A site that mixes aromatic rings with charged side chains and loop backbone poses a double problem: a binder must cover the greasy surfaces while compensating any polar groups that it cuts off from water. The target here, a 3'(2'),5'-bisphosphate nucleotidase from Gammaproteobacteria, presented such a site to a 63-residue minibinder.

Target sequence: MVGVRKQIQVRDARPPLVVISRSHADAELKEYLQQLGEHQTTSIGSSLKFCLVAEGQAQLYPRFGPTNIWDTAAGHAVAAAAGAHVHDWQGKPLDYTPRESFLNPGFRVSIY

Starting binder: PDIEVSIERTDEGVVVDVEYERPTMDLYAAVAAATDRAKALAARSGLPVIVRLNGREFRPTDV

Co-folded model of the target and the binder:
Amino acid sequence: MVGVRKQIQVRDARPPLVVISRSHADAELKEYLQQLGEHQTTSIGSSLKFCLVAEGQAQLYPRFGPTNIWDTAAGHAVAAAAGAHVHDWQGKPLDYTPRESFLNPGFRVSIY
Amino acid sequence: PDIEVSIERTDEGVVVDVEYERPTMDLYAAVAAATDRAKALAARSGLPVIVRLNGREFRPTDV
């Protein structure tokens, strides 16, 4: 291919960069970070957090509160295509099978 | 079409109205795209974005 095409992909980094929501620090997030070991953090609002992991800038995006299924579907797809995993806190992938409830549980986007 | 989307600015907010027959990945993509557009419209006025799906109201969640 003559032109330059940049593929979006995850990138491992030590220490990992964790992207978190700007709006709330909660006890679950604080405990997660405390138990994670050495890390760095950045705060961003919106679904850009999925993109930061997909582009290799961040390695983890933990989210403990619920989200609407349409708020995560596109970001999940982008992150997964780049090699990330989008799992709930029980280790199961977020599920988009048509259903009555539009709420997702908390989740993490992770390169691991 | 299986999915009809409209965006209207009102005194109470920028309203995304979506009518659909079945909850599908196409629905989720359409709602997400419409919500992003509505957020851009709402940003200049500080109005909230309100999402209605077949008449049920939802507020966007912070991701």

All structures and binding effects were model predictions, so experiments might show otherwise. Each mutant was compared with the parent, meaning the best design up to that point.

## Y28F

Y28F was predicted to weaken binding. In the parent, Y28 on the binder's helix lay against target I69, W70, Y96 and F102. Phenylalanine kept the ring and lacked only the hydroxyl, but the mutant could not be placed reliably on the target, so contacts did not explain the loss.

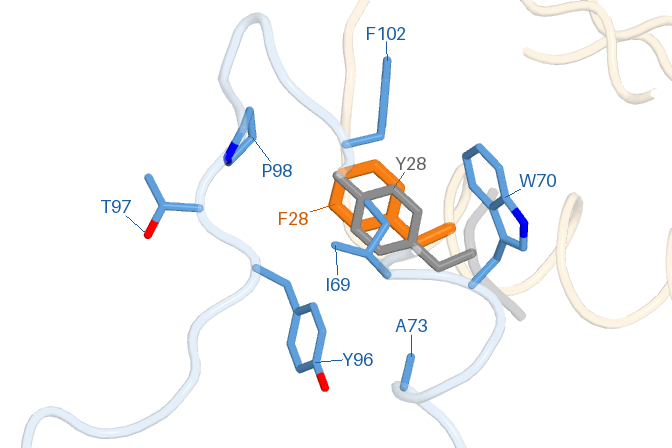
Y28F near target I69, W70, Y96 and F102, with the old side chain gray, the new one orange and target residues blue. These views use one predicted model apiece and draw its polar contacts as dashes; the discussion ignores those that don't recur across predictions.

## M25A, Y28F and T61V

This form of the binder was modelled to grip the target less tightly, and its position was uncertain. Binder M25 had touched target Y96, while loop residue T61 had hydrogen-bonded to target D71 and the N68 backbone. Valine lacks threonine's hydroxyl, a possible cost, although Y28F alone had already been unfavorable.

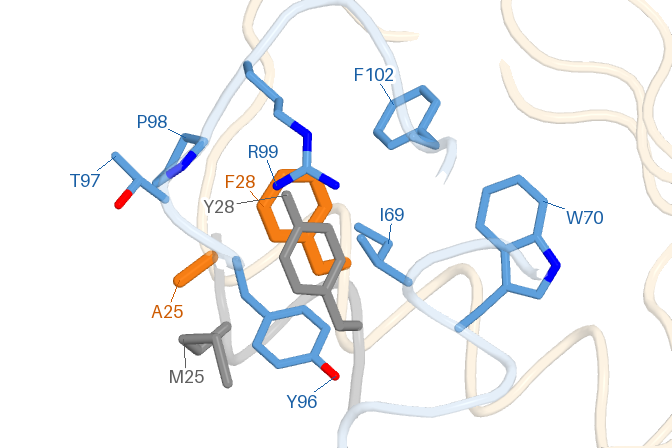
Y28F and M25A near target W70, Y96, P98 and F102.

## T35V

The T35V complex was computed to hold together about as tightly as the parent's. Neither threonine nor the similarly shaped valine made steady contact from this helix position. Binder T61 lost its backbone hydrogen bond to target D71 at no evident cost, and the parent was retained.

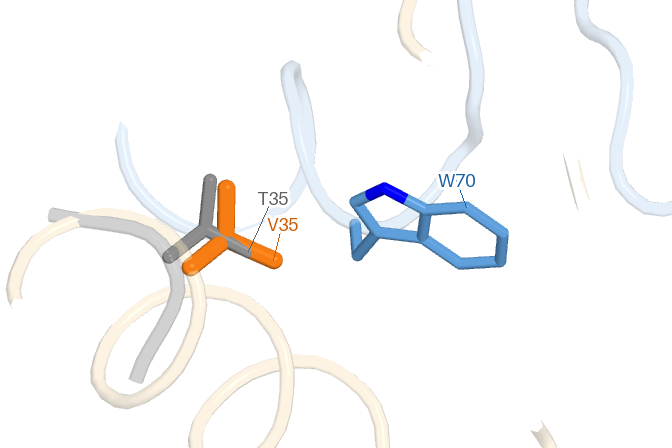
T35V shown with target W70.

## L53I

L53I weakened predicted binding to the target. From the binder's third strand, L53 had rested against target W70 and F102. Isoleucine branches closer to the backbone and may have fitted those rings less well in this parent, but no dependable arrangement emerged to confirm that.

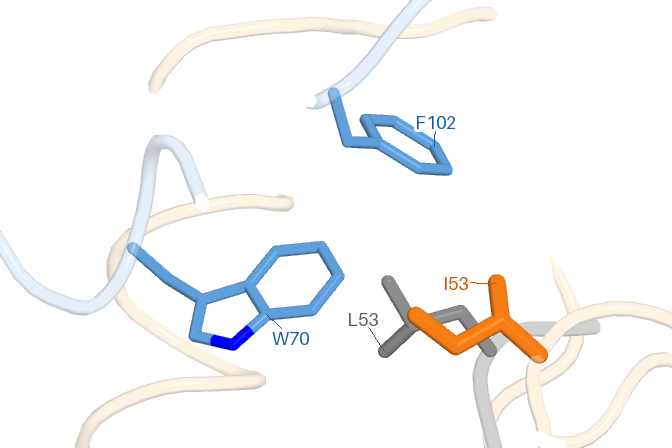
L53I beside target W70 and F102.

## M25A, Y28F and A32I

Together these mutations made for a far better predicted binder. Where binder A32 had touched target W70, the larger I32 reached I69, A73 and Y96. Binder F28 also left W70, keeping target I69, Y96 and F102 and adding T97, P98 and R99. Binder position 25 exchanged target Y96 for P98.

Elsewhere, binder Y20 met target F102, binder T35 met target W70, and binder K39 hydrogen-bonded to the W70 backbone, while the bonds to target N68 disappeared. Since M25A and Y28F had fared poorly alongside T61V, the nonpolar bulk of I32 plausibly helped reseat the helix, though A32I was never tested alone. This mutant became the parent.

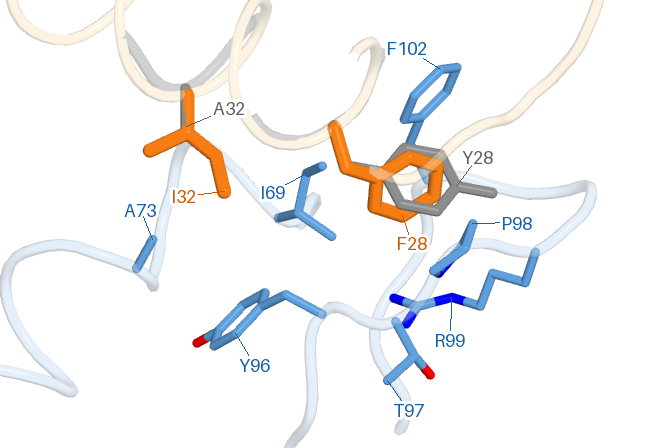
Y28F and A32I near target I69, A73, Y96 and P98, with the old binder laid onto the new pose.

## L27M

L27M had essentially no effect on computed binding and was not kept. Leucine and methionine both lay against target F102, suggesting that either nonpolar chain could serve at this helix position.

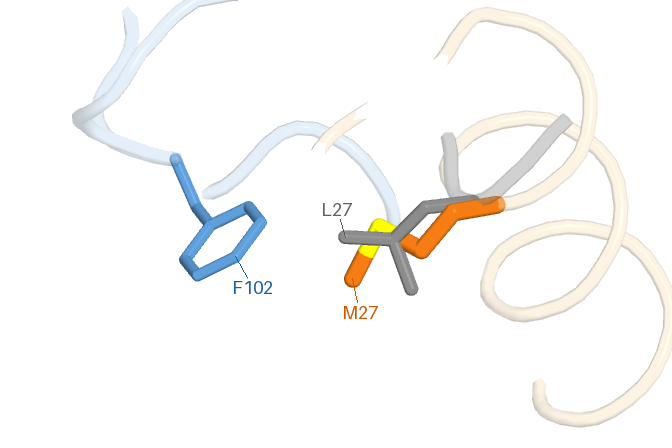
L27M beside target F102.

## L53E

The L53E form was predicted to grip the target far less tightly. Glutamate still touched target F102 but lost leucine's contact with W70. Placing a carboxylate among these rings probably cost it hydration, and a new contact between binder V31 and target F102 did not compensate.

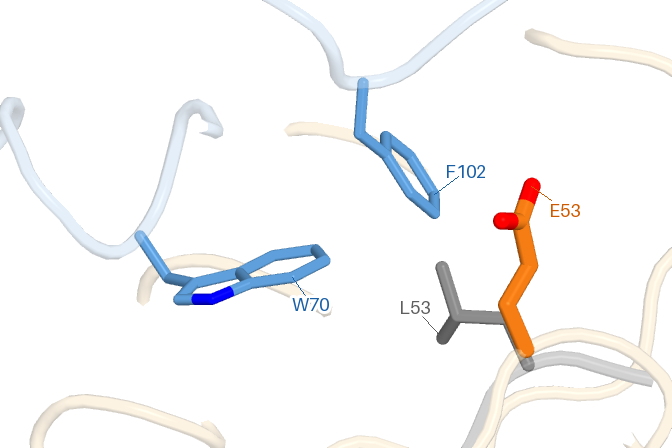
L53E with target W70 and F102.

## A25V, F28E and D62S

This complex was expected to be much weaker than the parent's, and it had no trustworthy geometry. Binder A25 had touched target P98, and binder D62 had hydrogen-bonded to target S21, S46 and R63. Replacing the binder's extensively packed F28 ring with a charge seemed the likeliest cause, but the mutations were not separated.

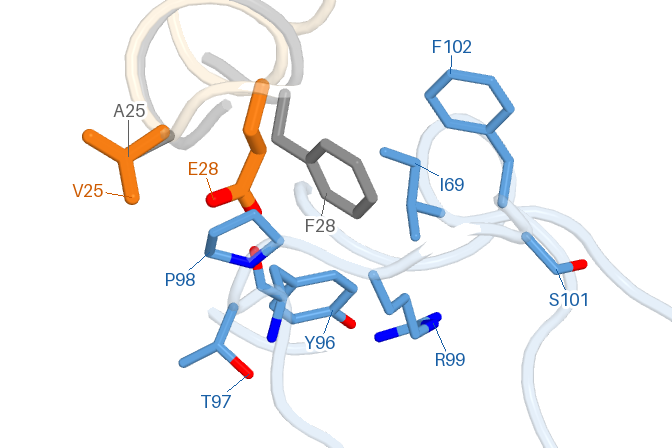
F28E and A25V near target I69, Y96, P98 and F102, with the mutant laid onto the parent's pose.

## Y20N, T35W and L53Y

This combination greatly weakened modelled binding to the target. Binder N20 lost tyrosine's contact with target F102, and binder Y53 kept F102 but lost W70. Binder W35 still touched W70, yet the K39 hydrogen bond and L27's contact vanished. The larger rings may have crowded that region, though no single mutation could be blamed.

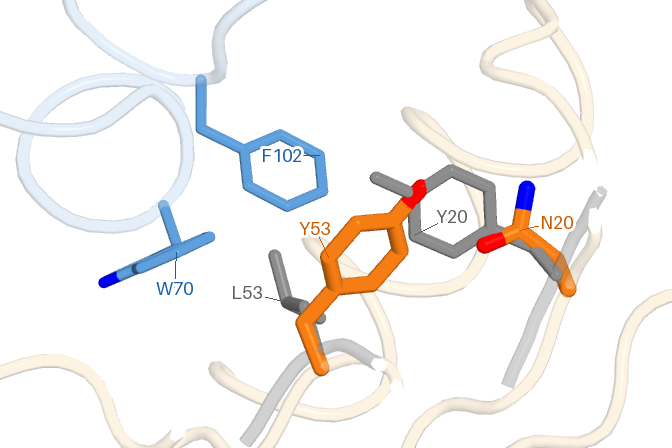
L53Y and Y20N with target W70 and F102.

## V51I

Against the target, V51I made for a better predicted binder and was carried forward. Both side chains touched target W70 from the third strand, and isoleucine's extra carbon may have filled the space more fully. Binder V31 also gained target F102, binder V63 gained target T67, and the binder's T61 backbone bonded to target D71.

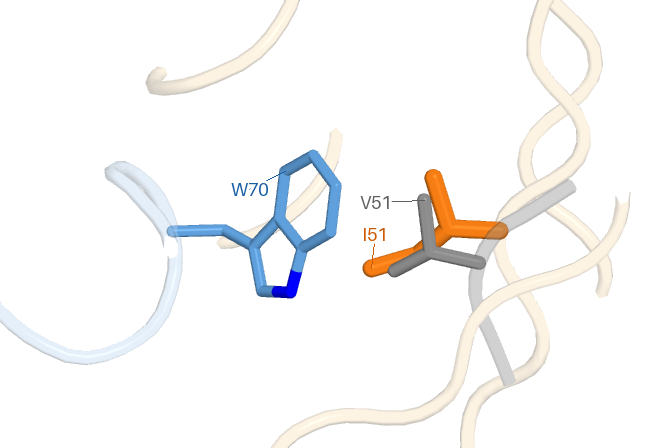
V51I beside target W70.

## E12D, I32A and T61S

These mutations sharply weakened predicted binding and left the binder's placement unresolved. Binder E12 had made no lasting contact, and T61 had bonded to target D71 through its backbone, which serine could also do. Suspicion therefore fell, without proof, on shortening binder I32, which had packed against target I69, A73 and Y96.

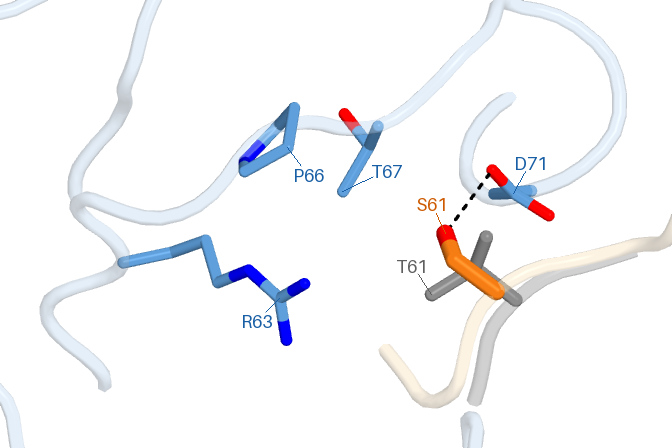
T61S near target R63, P66, T67 and D71.

## L53I, F58Y and D62S

This form was computed to grip about as tightly as the parent and was not adopted. Binder I53 kept target W70 and F102, and binder Y58 kept W70. Binder S62 retained its backbone bond to target R63 and added a bond to the G45 backbone, while binder Y20 and P23 lost contacts. The earlier penalty for L53I thus appeared to depend on context.

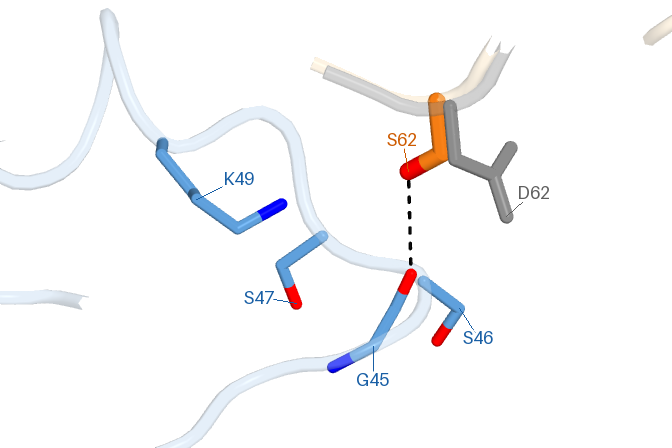
D62S near target G45, S46, S47 and K49.

## L53M

The L53M complex was predicted to be about as tight as the parent's, so leucine stayed. Methionine, flexible and nonpolar, covered the same target rings, W70 and F102. That apparently sufficed, even though binder V31 lost target F102 and binder I32 lost target Y96.

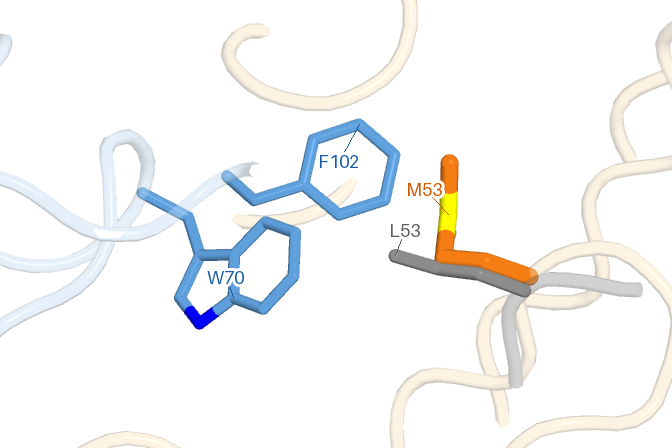
L53M beside target W70 and F102.

## F28L

F28L greatly weakened computed binding to the target. Leucine kept target I69, Y96, P98 and F102 but lost T97 and R99. Hydrophobicity alone seemed insufficient here, with the broad, flat ring probably needed to span the target's loop.

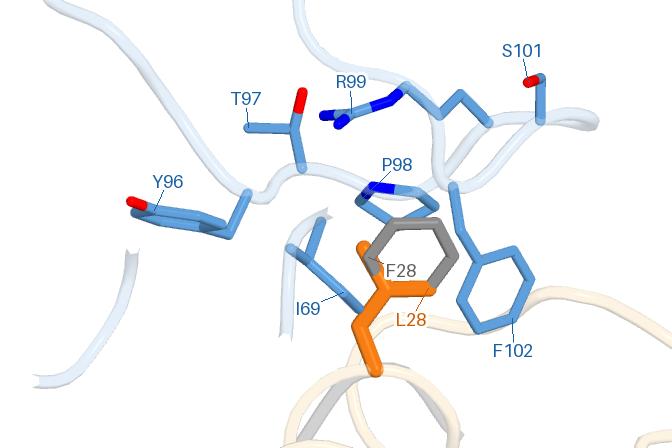
F28L among target I69, Y96, T97, P98, R99 and F102.

## F28I

F28I made for a worse predicted binder. Isoleucine lost target T97, P98 and R99, and binder Y20 and V31 came away from target F102. This again argued for a ring, although the contacts did not explain why isoleucine cost less than leucine.

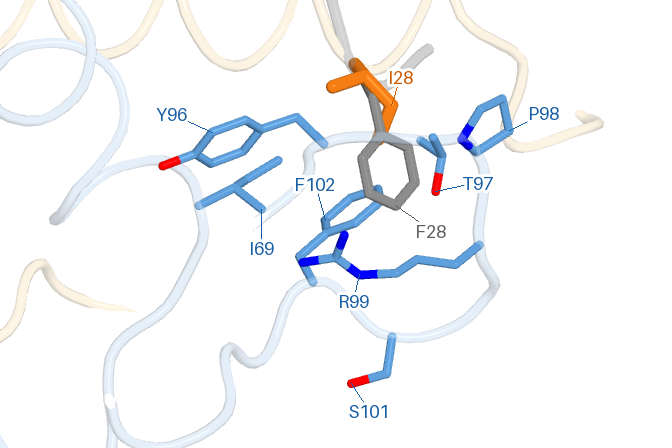
F28I among target I69, Y96, T97, P98, R99 and F102.

## A25R, L27K and L53F

These mutations severely weakened modelled binding, and no convincing complex formed. Binder A25 had touched target P98, while binder L27 and L53 had shared target F102, with L53 also on W70. Long, charged chains probably suited these nonpolar surfaces poorly, but the bulkier F53 could also have contributed.

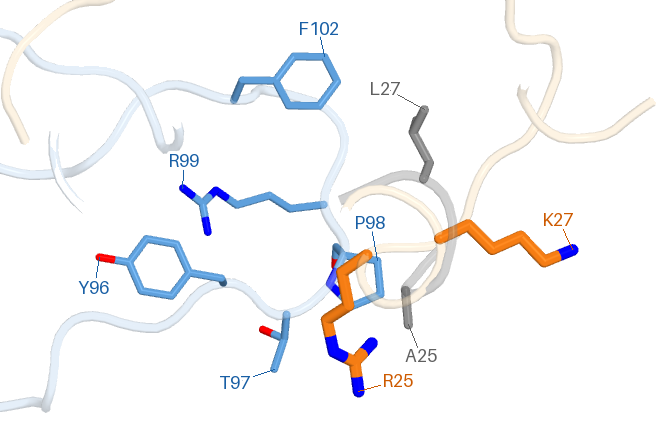
A25R and L27K near target P98, R99 and F102, with the mutant laid onto the parent's pose.

## T24E, K39A and P60V

This form was expected to grip the target far less tightly. Before and after mutation, binder position 24 only grazed target P98, and position 60 only grazed target W70 and D71. Alanine at 39 lost the hydrogen bond to the W70 backbone, and binder Y20 and P23 lost their contacts, although binder T61 gained a bond to D71. The missing lysine, the added negative charge or a loop loosened by losing proline could each have mattered.

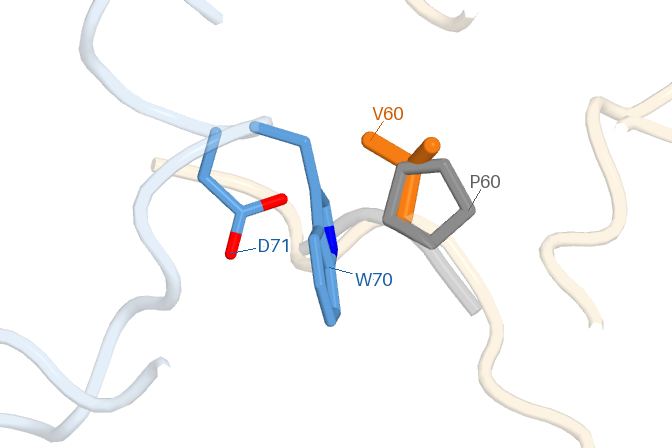
P60V near target W70 and D71.

## I51Q

The I51Q complex was modelled to be about as tight as the parent's, and isoleucine was retained. Glutamine still packed against target W70 and also hydrogen-bonded to it, while binder K39 lost its bond to that residue's backbone. Since both isoleucine and glutamine served, reach beyond that of valine may have mattered more than strict hydrophobicity.

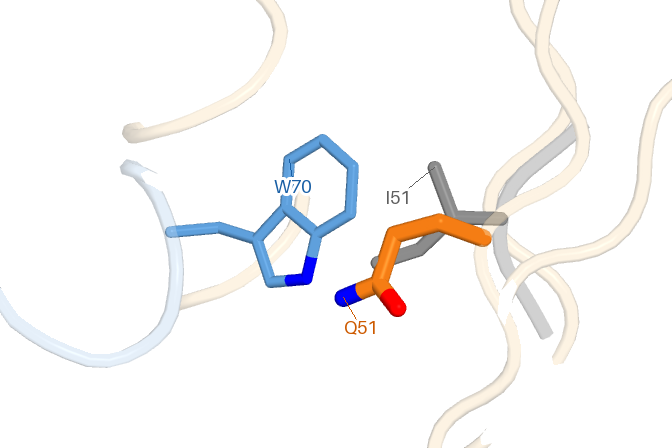
I51Q beside target W70.

## What the predictions favored

The best design carried M25A, Y28F, A32I and V51I. It was predicted to bind far better than the starting binder, with a confidently modelled interface.

Final binder: PDIEVSIERTDEGVVVDVEYERPTADLFAAVIAATDRAKALAARSGLPVIIRLNGREFRPTDV

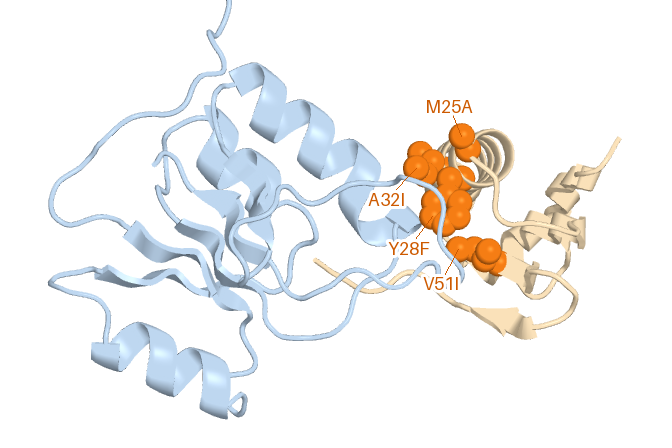
The whole final complex, with the target pale blue, the binder pale orange and side chains that differ from the start as orange spheres.

The predictions favored a helix with phenylalanine at binder position 28, spanning target I69 and the loop from Y96 to F102, accompanied by isoleucine at 32 and alanine at 25. Around target W70 and F102, they favored leucine or methionine at binder positions 27 and 53, and isoleucine or glutamine at 51.

Polar contacts completed the modelled interface. Binder K39 bonded to the target's W70 backbone, and the backbones of binder T61, D62 and V63 bonded to target D71, R63 and K49 respectively, although their separate contributions were not established.

The clearest things to avoid were replacing the binder's F28 ring with a branched aliphatic chain and putting a negative charge at 53. With less certainty, because the mutations came in groups, the predictions also disfavored charges at binder positions 25, 27 and 28, aromatic rings at 53, and trimming I32 or K39 to alanine.